**Supplementary Note: Sequential substitutions in an antibody Fv modelled against a Pseudomonadota phage-associated protein**

The target was a phage-associated protein from Pseudomonadota, possibly one domain of it.

Target sequence: MMKPSESLRAAGRPIAYYPKLAKPLGGVNAAILFGHFFYWNDKTQYESGIYRTAEEIEIETGLSVQEQRTARAKLRERGVLIETEKRIEHRIYYKLNLDALMI

Starting Fv, heavy chain (H:) and light chain (L:): VH: QVQLQQSGAEVKKPGESLKISCKGSGYDFSAKYLGWVRQMPGKGLEWMGIIQLWLGNTRYSPSFQGQVTISADKSISTAYMQWSSLKASDTAMYYCARLEPIYNEKIPYKLSLVFDIWGQGTMVTVSS VL: DIQMTQSPSTLSASVGDRVTITCRASQSISNALAWYQQKPGKAPKLLIYQASTLQSGVPSRFSGSESGTEFTLTISSLQPDDFATYYCQQYYSYPLTFGQGTKLEIK

Predicted structure:
Amino acid sequence: MMKPSESLRAAGRPIAYYPKLAKPLGGVNAAILFGHFFYWNDKTQYESGIYRTAEEIEIETGLSVQEQRTARAKLRERGVLIETEKRIEHRIYYKLNLDALMI
Amino acid sequence: QVQLQQSGAEVKKPGESLKISCKGSGYDFSAKYLGWVRQMPGKGLEWMGIIQLWLGNTRYSPSFQGQVTISADKSISTAYMQWSSLKASDTAMYYCARLEPIYNEKIPYKLSLVFDIWGQGTMVTVSS
Amino acid sequence: DIQMTQSPSTLSASVGDRVTITCRASQSISNALAWYQQKPGKAPKLLIYQASTLQSGVPSRFSGSESGTEFTLTISSLQPDDFATYYCQQYYSYPLTFGQGTKLEIK
């Protein structure tokens, strides 16, 4: 039987988020999704931004597709998230507008 | 429906304090941005400052920095502008207006905000 | 600071006329320009943003264009409801700045 600490390590790496942003962003789920995009913000190779599928995001954050849609809407209405749809690719690309944090 | 309702007209004397209000309804007030605009009698529009309601930050026009205070009480969906000591030159119409983030693909990393909903204005008259 | 210079200051026109109002920025602002309409005793109303995008509910007779640092608002066929003062405003950088206004009067 695994010890609790060994079982947690087997669950994959933990995700960081900014607890002080939870209330301002409209909930913990929005803060988690923001933290996910913030991690990827300087790692993307795509000109249009971060490409992550809803499935990839769910695997890494635990947020369901519907929870992602709600969190995305909260980030967009605050001016924090930019979504670019590439119709031919059938993809959505994400960018953070960090300028919205520093007015 | 989305509305900004401002407090009523004010008649004041120089040196008095004043706090005027702007109440938002019909939308998530605390998730948005709100700005204040002055219009002196017979003159154009002047941006005074902005409050980012969801994070609480403010920015003032250099022309108004230190002369007014912008604040909000999100629990009652209300923003305020406040003077500690009015001057006759403060006689003007004061508008609050909601700033809406828009995506600008030509400058995607800048925050682009437009005044999409305006309050009805509060006339402030300061005279001896 | 970015200065916005409107011309003309006053424009007289008749119903049915095509009118053009111009606004010049003192430096490049990309397309970060909005147009507002204000009637006497009323709050401003957003007409156009991003230089040429019509706000929802604005009649299609209004249009906007840009060339370098020069921006135009055009009303293709003037209606009685269009007599007002018009302001341009840049939102490229702080401080946000308005043009001084153009008063459109009935001839």

All structures and effects below were computed, not measured: each reported effect rests on how a structure prediction model scored the interface. Residues were numbered sequentially along each chain.

1. Candidate 1 carried H:P101F. In the predicted comparison with the parent sequence, here the starting Fv, it came out worse. H:Pro101, in CDR-H3, had rested against target Gly79, in a loop. The model could not place the phenylalanine with confidence, so its new contacts are unknown. A possible reason is size: a large aromatic ring replaced a compact side chain. The parent sequence was retained.

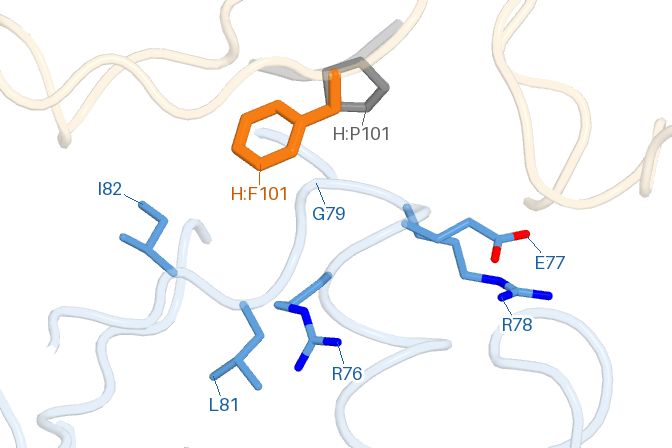
Close-up of H:P101F, with the old side chain in gray, the new one in orange and target residues, including Gly79 and Arg78, in blue. In every panel, a dashed line is a polar contact in that particular model; the text counts only contacts that most of the models share.

2. Candidate 2 combined H:W54E, H:R59W and H:Y109S. It was evaluated for its effect on binding to the target, and the predicted call was strongly unfavorable. H:Trp54, in CDR-H2, had covered target Pro24, Leu25, Arg78, Val80, Ala100 and Leu101. H:Arg59, also in CDR-H2, had hydrogen-bonded through its side chain to the backbone of target Ile103, and H:Tyr109 had made only marginal contact with Asn97 and Asp99. None of the replacements was confidently positioned. Placing an acidic group where an aromatic ring had met a largely nonpolar surface probably contributed, but the three effects cannot be separated. The parent sequence was unchanged.

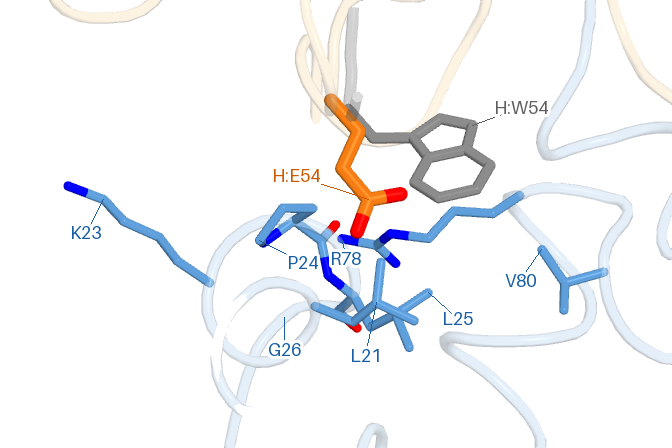
Close-up of H:W54E, laid onto the earlier design's pose, with target Pro24, Leu25, Arg78 and Val80.

3. Candidate 3 combined H:A31D, H:N57V and H:R59L. Taken together, the substitutions appeared to disfavor predicted binding by a wide margin. H:Ala31, in CDR-H1, had sat against target Glu77, while H:Asn57 and H:Arg59 had both touched Ile103, the latter with a hydrogen bond to its backbone. The new side chains had no reliable placement. An added negative charge near Glu77 may have been harmful, although the other two changes could equally have mattered. The parent sequence was kept.

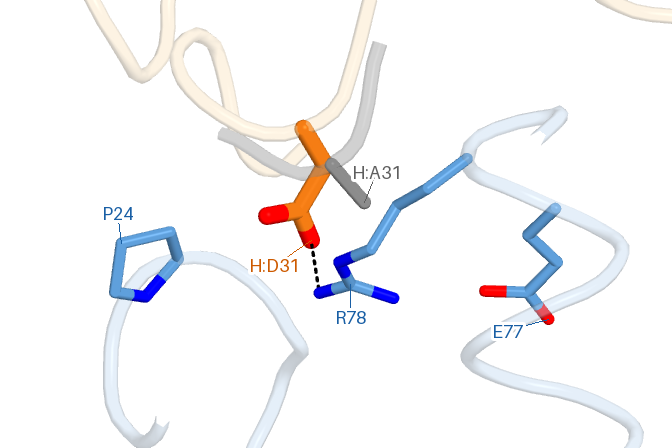
Close-up of H:A31D, with target Pro24, Glu77 and Arg78.

4. Candidate 4 carried H:D28S. With this substitution, the predicted association of the binder with the target seemed to improve. H:Asp28, in CDR-H1, had placed its negative charge close to that of target Glu77; H:Ser28 made only slight contact there. Relief of charge repulsion is a reasonable inference for this sequence context. Elsewhere, H:Leu111 lost its contact with Gly79. H:Ser28 was carried forward in the new parent sequence.

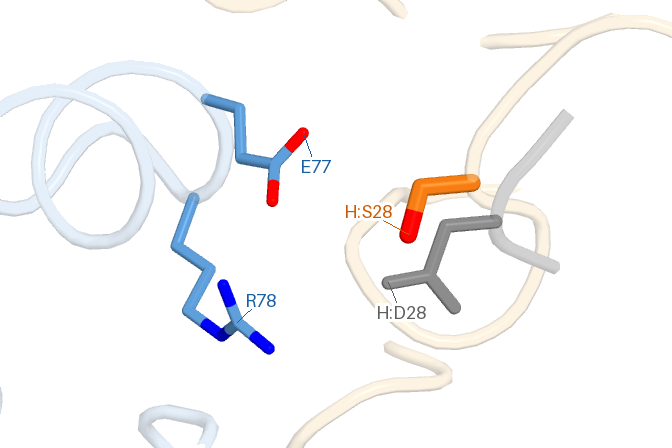
Close-up of H:D28S, with target Glu77 and Arg78.

5. Candidate 5 carried H:W54Y. In the predicted comparison with the parent sequence, it came out far worse. In that parent, H:Trp54 covered target Pro24, Leu25, Arg78, Val80, Ala100 and Leu101, and its side chain also hydrogen-bonded to the backbone of Arg78. No dependable pose was obtained for the tyrosine. Its smaller aromatic surface may have been insufficient to replace tryptophan. The substitution was not carried forward.

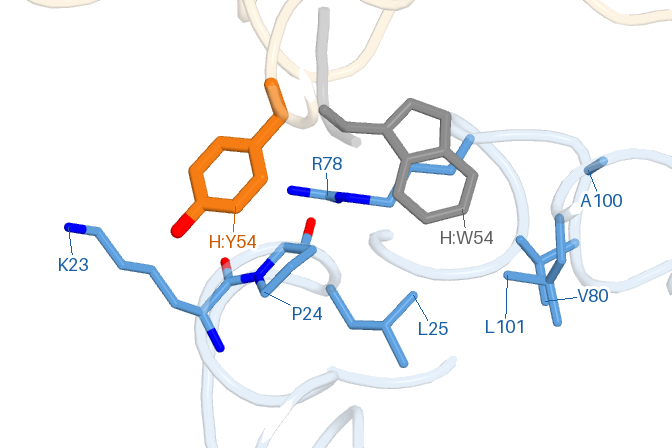
Close-up of H:W54Y, laid onto the earlier design's pose, with target Pro24, Leu25, Arg78, Val80, Ala100 and Leu101.

6. Candidate 6 combined H:K32R and H:Y109N. The pair was evaluated for its effect on binding to the target, and the predicted call was favorable. H:Lys32, in CDR-H1, had made little contact with target Glu77, whereas H:Arg32 lay against it and formed a salt bridge. At position 109, in CDR-H3, contact with Asn97 and Asp99 was marginal both before and after. The opposite charges of H:Arg32 and Glu77 offer a likely explanation, but the pair was not separated. Both substitutions entered the parent sequence.

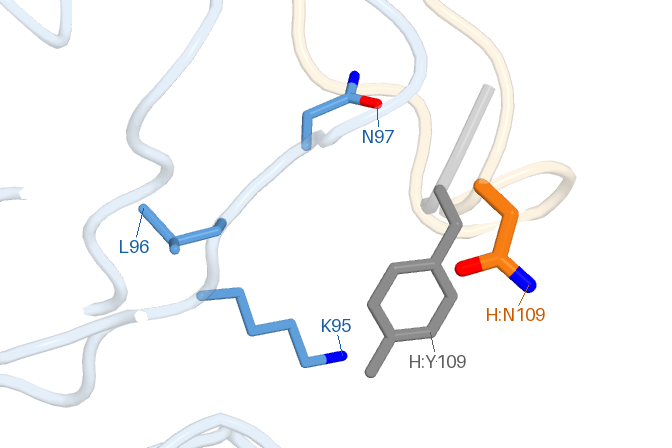
Close-up of H:Y109N, with target Lys95, Leu96 and Asn97.

7. Candidate 7 combined H:A31G and H:K110R. Taken together, they appeared to be neutral for predicted binding. H:Ala31 had rested against target Glu77 and Arg78; H:Gly31 only grazed them. H:Ser28 gained a hydrogen bond to Glu77, which may have offset the lost contact. Position 110, in CDR-H3, stayed at the margin of Asn97 and Asp99 with either basic side chain. Neither substitution was carried forward.

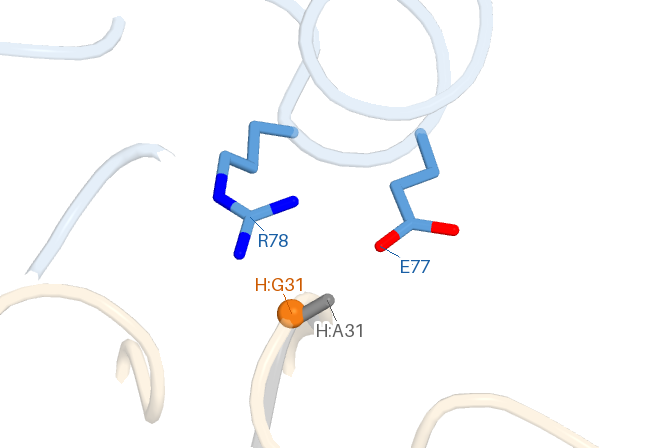
Close-up of H:A31G, with target Glu77 and Arg78.

8. Candidate 8 combined H:A31G, H:W54Y and H:K110R. With these substitutions, the predicted association with the target seemed to deteriorate severely. The parent contacts were those of H:Ala31 with target Glu77 and Arg78, the broad coverage by H:Trp54, and the slight approach of H:Lys110 to Asn97 and Asp99. None of the new side chains was placed reliably. Because candidate 7 had the other two substitutions and was neutral, the added loss could be assigned to H:W54Y in this background, consistent with its reduced aromatic surface. The parent sequence stood.

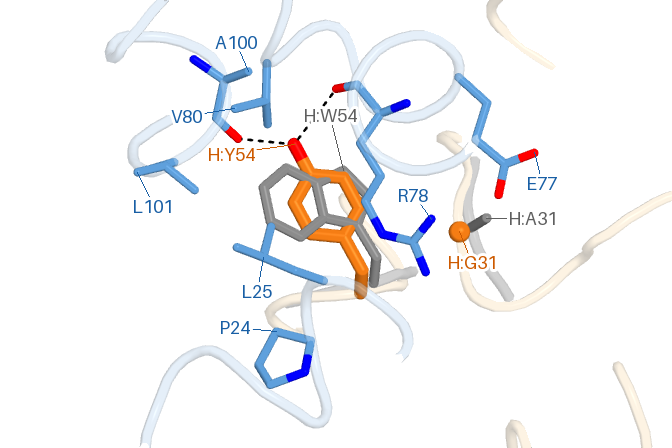
Close-up of H:W54Y and H:A31G, with target Pro24, Leu25, Glu77, Arg78, Val80, Ala100 and Leu101.

9. Candidate 9 carried H:W54Y alone, now in the parent containing H:Arg32 and H:Asn109. In the predicted comparison with that parent sequence, it came out far worse. H:Trp54 had kept its wide nonpolar contacts and its hydrogen bond to the Arg78 backbone, while the tyrosine again lacked a trustworthy pose. The repeated loss again suggested that tyrosine was too small a substitute. The parent sequence was retained.

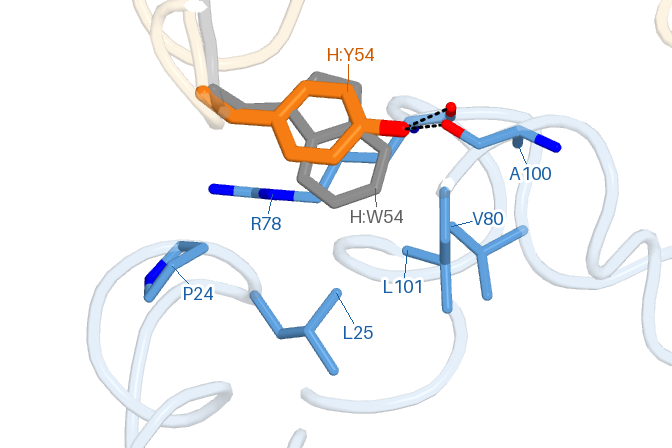
Close-up of H:W54Y, with target Pro24, Leu25, Arg78, Val80, Ala100 and Leu101.

10. Candidate 10 combined H:S28D, H:A31G and H:W54Y. It was evaluated for its effect on binding to the target, and the predicted call was unfavorable. H:Asp28 returned a negative charge to the vicinity of target Glu77 but also formed a salt bridge with Arg78. H:Gly31 retained only slight contact with those two residues. H:Tyr54 was placed this time: it touched Pro24 and Arg78 and hydrogen-bonded to the backbones of Arg78 and Ala100, but the contacts with Leu25, Val80 and Leu101 were gone. H:Tyr33 also lost Ile103. The reduced nonpolar coverage at position 54 probably outweighed the polar gains. The parent sequence was unchanged.

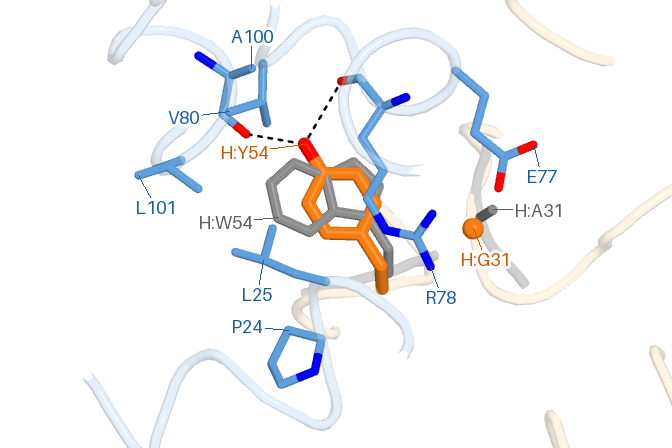
Close-up of H:W54Y and H:A31G, with target Pro24, Leu25, Glu77, Arg78, Val80, Ala100 and Leu101.

11. Candidate 11 combined H:W54D, H:R59L and H:K110L. Taken together, they appeared to disfavor predicted binding strongly. H:Trp54 had been the broad nonpolar contact; H:Arg59 and H:Lys110 had made only weak contact, with target Ile103 and with Asn97 and Asp99 respectively. The replacements had no confident positions. A small acidic side chain was a poor chemical match for the surface tryptophan had covered, though the individual contributions remain unresolved. None was carried forward.

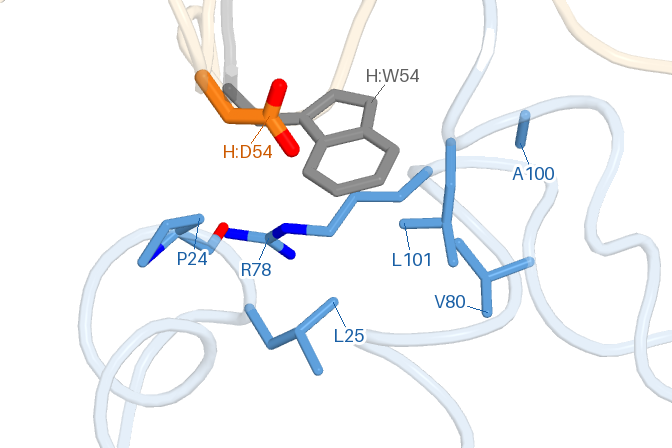
Close-up of H:W54D, laid onto the earlier design's pose, with target Pro24, Leu25, Arg78, Val80, Ala100 and Leu101.

12. Candidate 12 combined H:Y33F, H:W54F and H:K110Q. With these substitutions, the predicted association with the target seemed to deteriorate. H:Tyr33, in CDR-H1, had hydrogen-bonded through its side chain to the backbone of target Arg78; H:Phe33 lacked the hydroxyl group and instead met Ala100 and Ile103. H:Phe54 kept only Arg78 and Val80 from the tryptophan's contacts. Position 110 remained marginal, and the H:Leu111 backbone lost its hydrogen bond to Asp99. Lost polar and nonpolar contacts fit the result together, without identifying one cause. The parent sequence was kept.

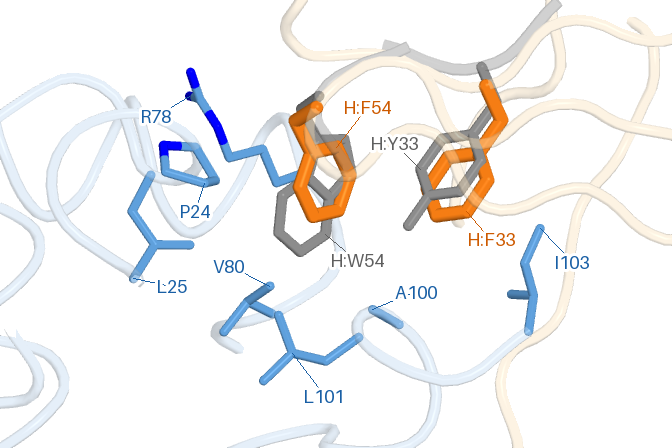
Close-up of H:W54F and H:Y33F, with target Pro24, Leu25, Arg78, Val80, Ala100, Leu101 and Ile103.

13. Candidate 13 carried H:A31L. In the predicted comparison with the parent sequence, it came out far worse. H:Ala31 had lain against target Glu77 and Arg78, and the leucine could not be positioned with confidence. A larger, nonpolar side chain beside two charged residues may have been poorly accommodated. H:Ala31 remained in the parent sequence.

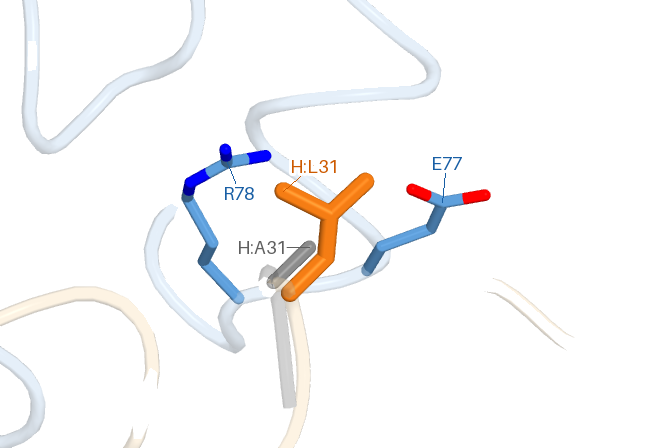
Close-up of H:A31L, with target Glu77 and Arg78.

14. Candidate 14 combined H:Y33I, H:N57D and H:L111F. It was evaluated for its effect on binding to the target, and the predicted call was strongly unfavorable. H:Tyr33 had contributed its hydrogen bond to the Arg78 backbone, H:Asn57 had touched target Ile103, and H:Leu111 had contacted Asp99 and Ala100 while its backbone hydrogen-bonded to Asp99. No replacement had a usable pose. Isoleucine could not supply the tyrosine's side-chain hydrogen bond, but the loss cannot be divided among the three positions. The parent sequence stood.

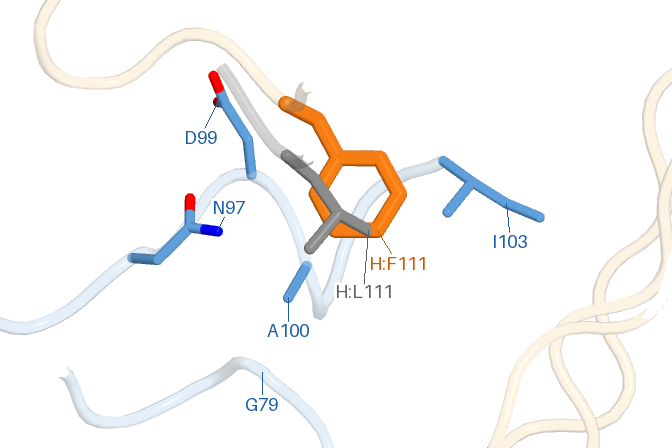
Close-up of H:L111F, with target Gly79, Asn97, Asp99, Ala100 and Ile103.

15. Candidate 15 combined H:A31G and H:W54Y. Taken together, they appeared to disfavor predicted binding by a large margin. The parent side chains had contacted target Glu77 and Arg78 from position 31, and the wider nonpolar patch from position 54. Neither new residue was modelled confidently. Loss of tryptophan surface was again the likelier contributor, since H:A31G had been tolerated in candidate 7. The pair was not carried forward.

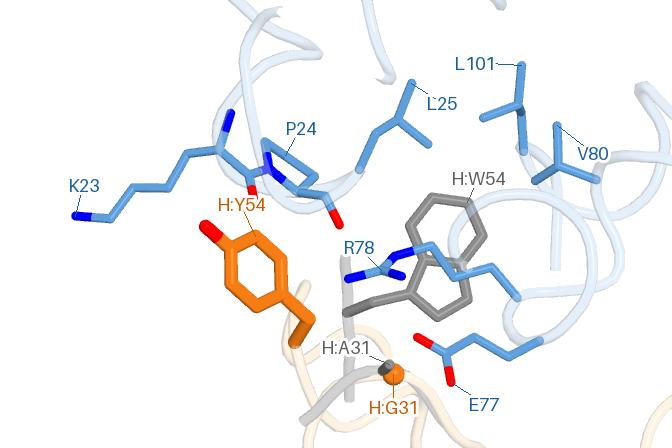
Close-up of H:W54Y and H:A31G, laid onto the earlier design's pose, with target Pro24, Leu25, Glu77, Arg78, Val80 and Leu101.

16. Candidate 16 combined H:S28D, H:A31G and L:L96W. With these substitutions, the predicted association with the target seemed to improve. H:Asp28 again brought like charge close to target Glu77, and H:Gly31 reduced contact with Glu77 and Arg78. L:96, in CDR-L3, had no steady target contact as either leucine or tryptophan. H:Ile50 gained contact with Ile103. These contacts do not adequately explain the gain, and no single substitution can be credited. All three entered the parent sequence.

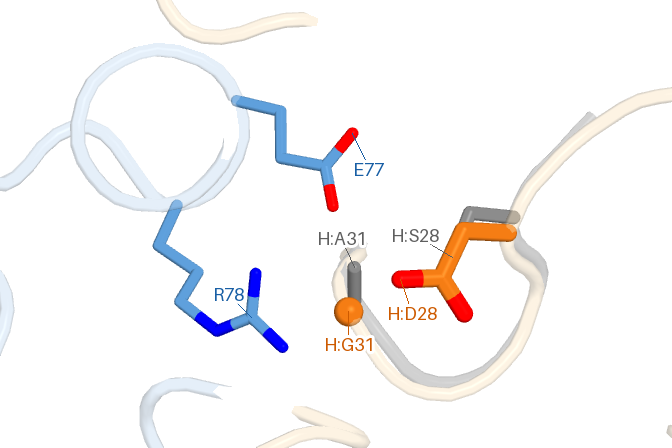
Close-up of H:A31G and H:S28D, with target Glu77 and Arg78.

17. Candidate 17 combined H:I50F and L:Y94N. In the predicted comparison with the parent sequence, it came out equivalent. Both H:Ile50 and H:Phe50, in CDR-H2, rested against target Ile103, while L:Tyr94 lost a slight contact with that residue on becoming asparagine. H:Arg59 gained contact with Ile103. Preserved nonpolar contact at position 50 may account for the balance. Neither substitution was carried forward.

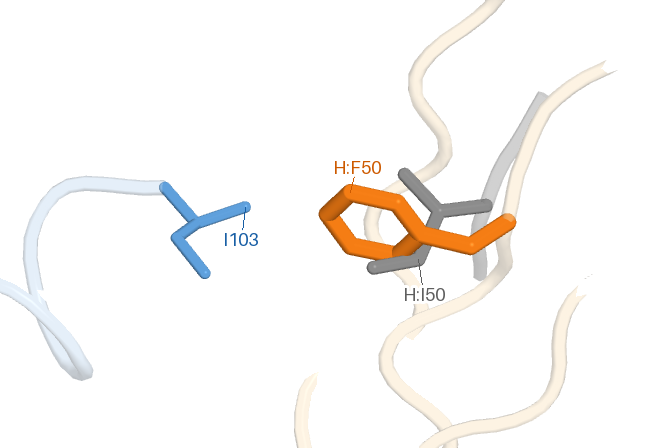
Close-up of H:I50F, with target Ile103.

The overall best was therefore candidate 16, predicted to be far better than the starting Fv, with a moderately confident modelled interface. It differed from the start by H:A31G, H:K32R, H:Y109N and L:L96W; H:Asp28 had been replaced and later restored.

Final Fv, heavy and light chains: VH: QVQLQQSGAEVKKPGESLKISCKGSGYDFSGRYLGWVRQMPGKGLEWMGIIQLWLGNTRYSPSFQGQVTISADKSISTAYMQWSSLKASDTAMYYCARLEPIYNEKIPNKLSLVFDIWGQGTMVTVSS VL: DIQMTQSPSTLSASVGDRVTITCRASQSISNALAWYQQKPGKAPKLLIYQASTLQSGVPSRFSGSESGTEFTLTISSLQPDDFATYYCQQYYSYPWTFGQGTKLEIK

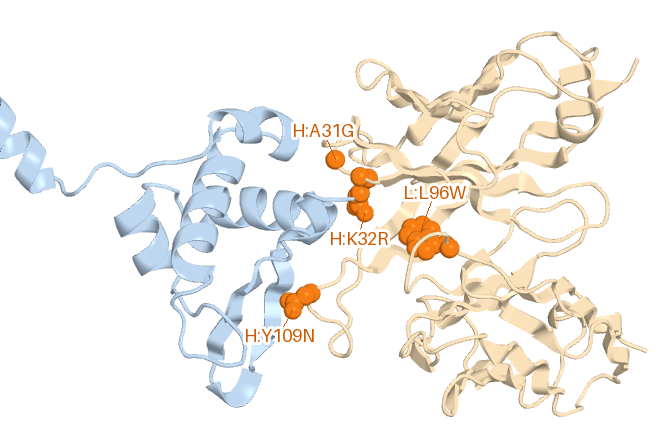
The whole final complex, with the target in pale blue, the binder in pale orange and the side chains that differ from the start as orange spheres.

For this target, the predictions most clearly favored tryptophan at H:54, where it spanned Pro24, Leu25, Arg78, Val80, Ala100 and Leu101. Tyrosine alone was strongly unfavorable in two parents; phenylalanine and acidic replacements also accompanied losses, but only in combinations. At H:31, a small residue was favored: leucine alone was strongly unfavorable, aspartate fared badly in a combination, and glycine was tolerated in some backgrounds. Arginine at H:32 was a promising partner for Glu77, although it was tested only with H:Y109N.

The predictions also supported keeping H:Tyr33 for its side-chain hydrogen bond to the Arg78 backbone and a compact H:Pro101 beside Gly79, with the evidence for H:Tyr33 coming only from combinations. A nonpolar residue at H:50 suited Ile103. H:Gln52, H:Leu55 and H:Tyr103 made modelled contacts but were never varied, so their preferences remain open. Charge at H:28 depended on context: losing aspartate helped early, yet its return accompanied a later gain. The main features to avoid were lost aromatic surface at H:54 and added bulk at H:31.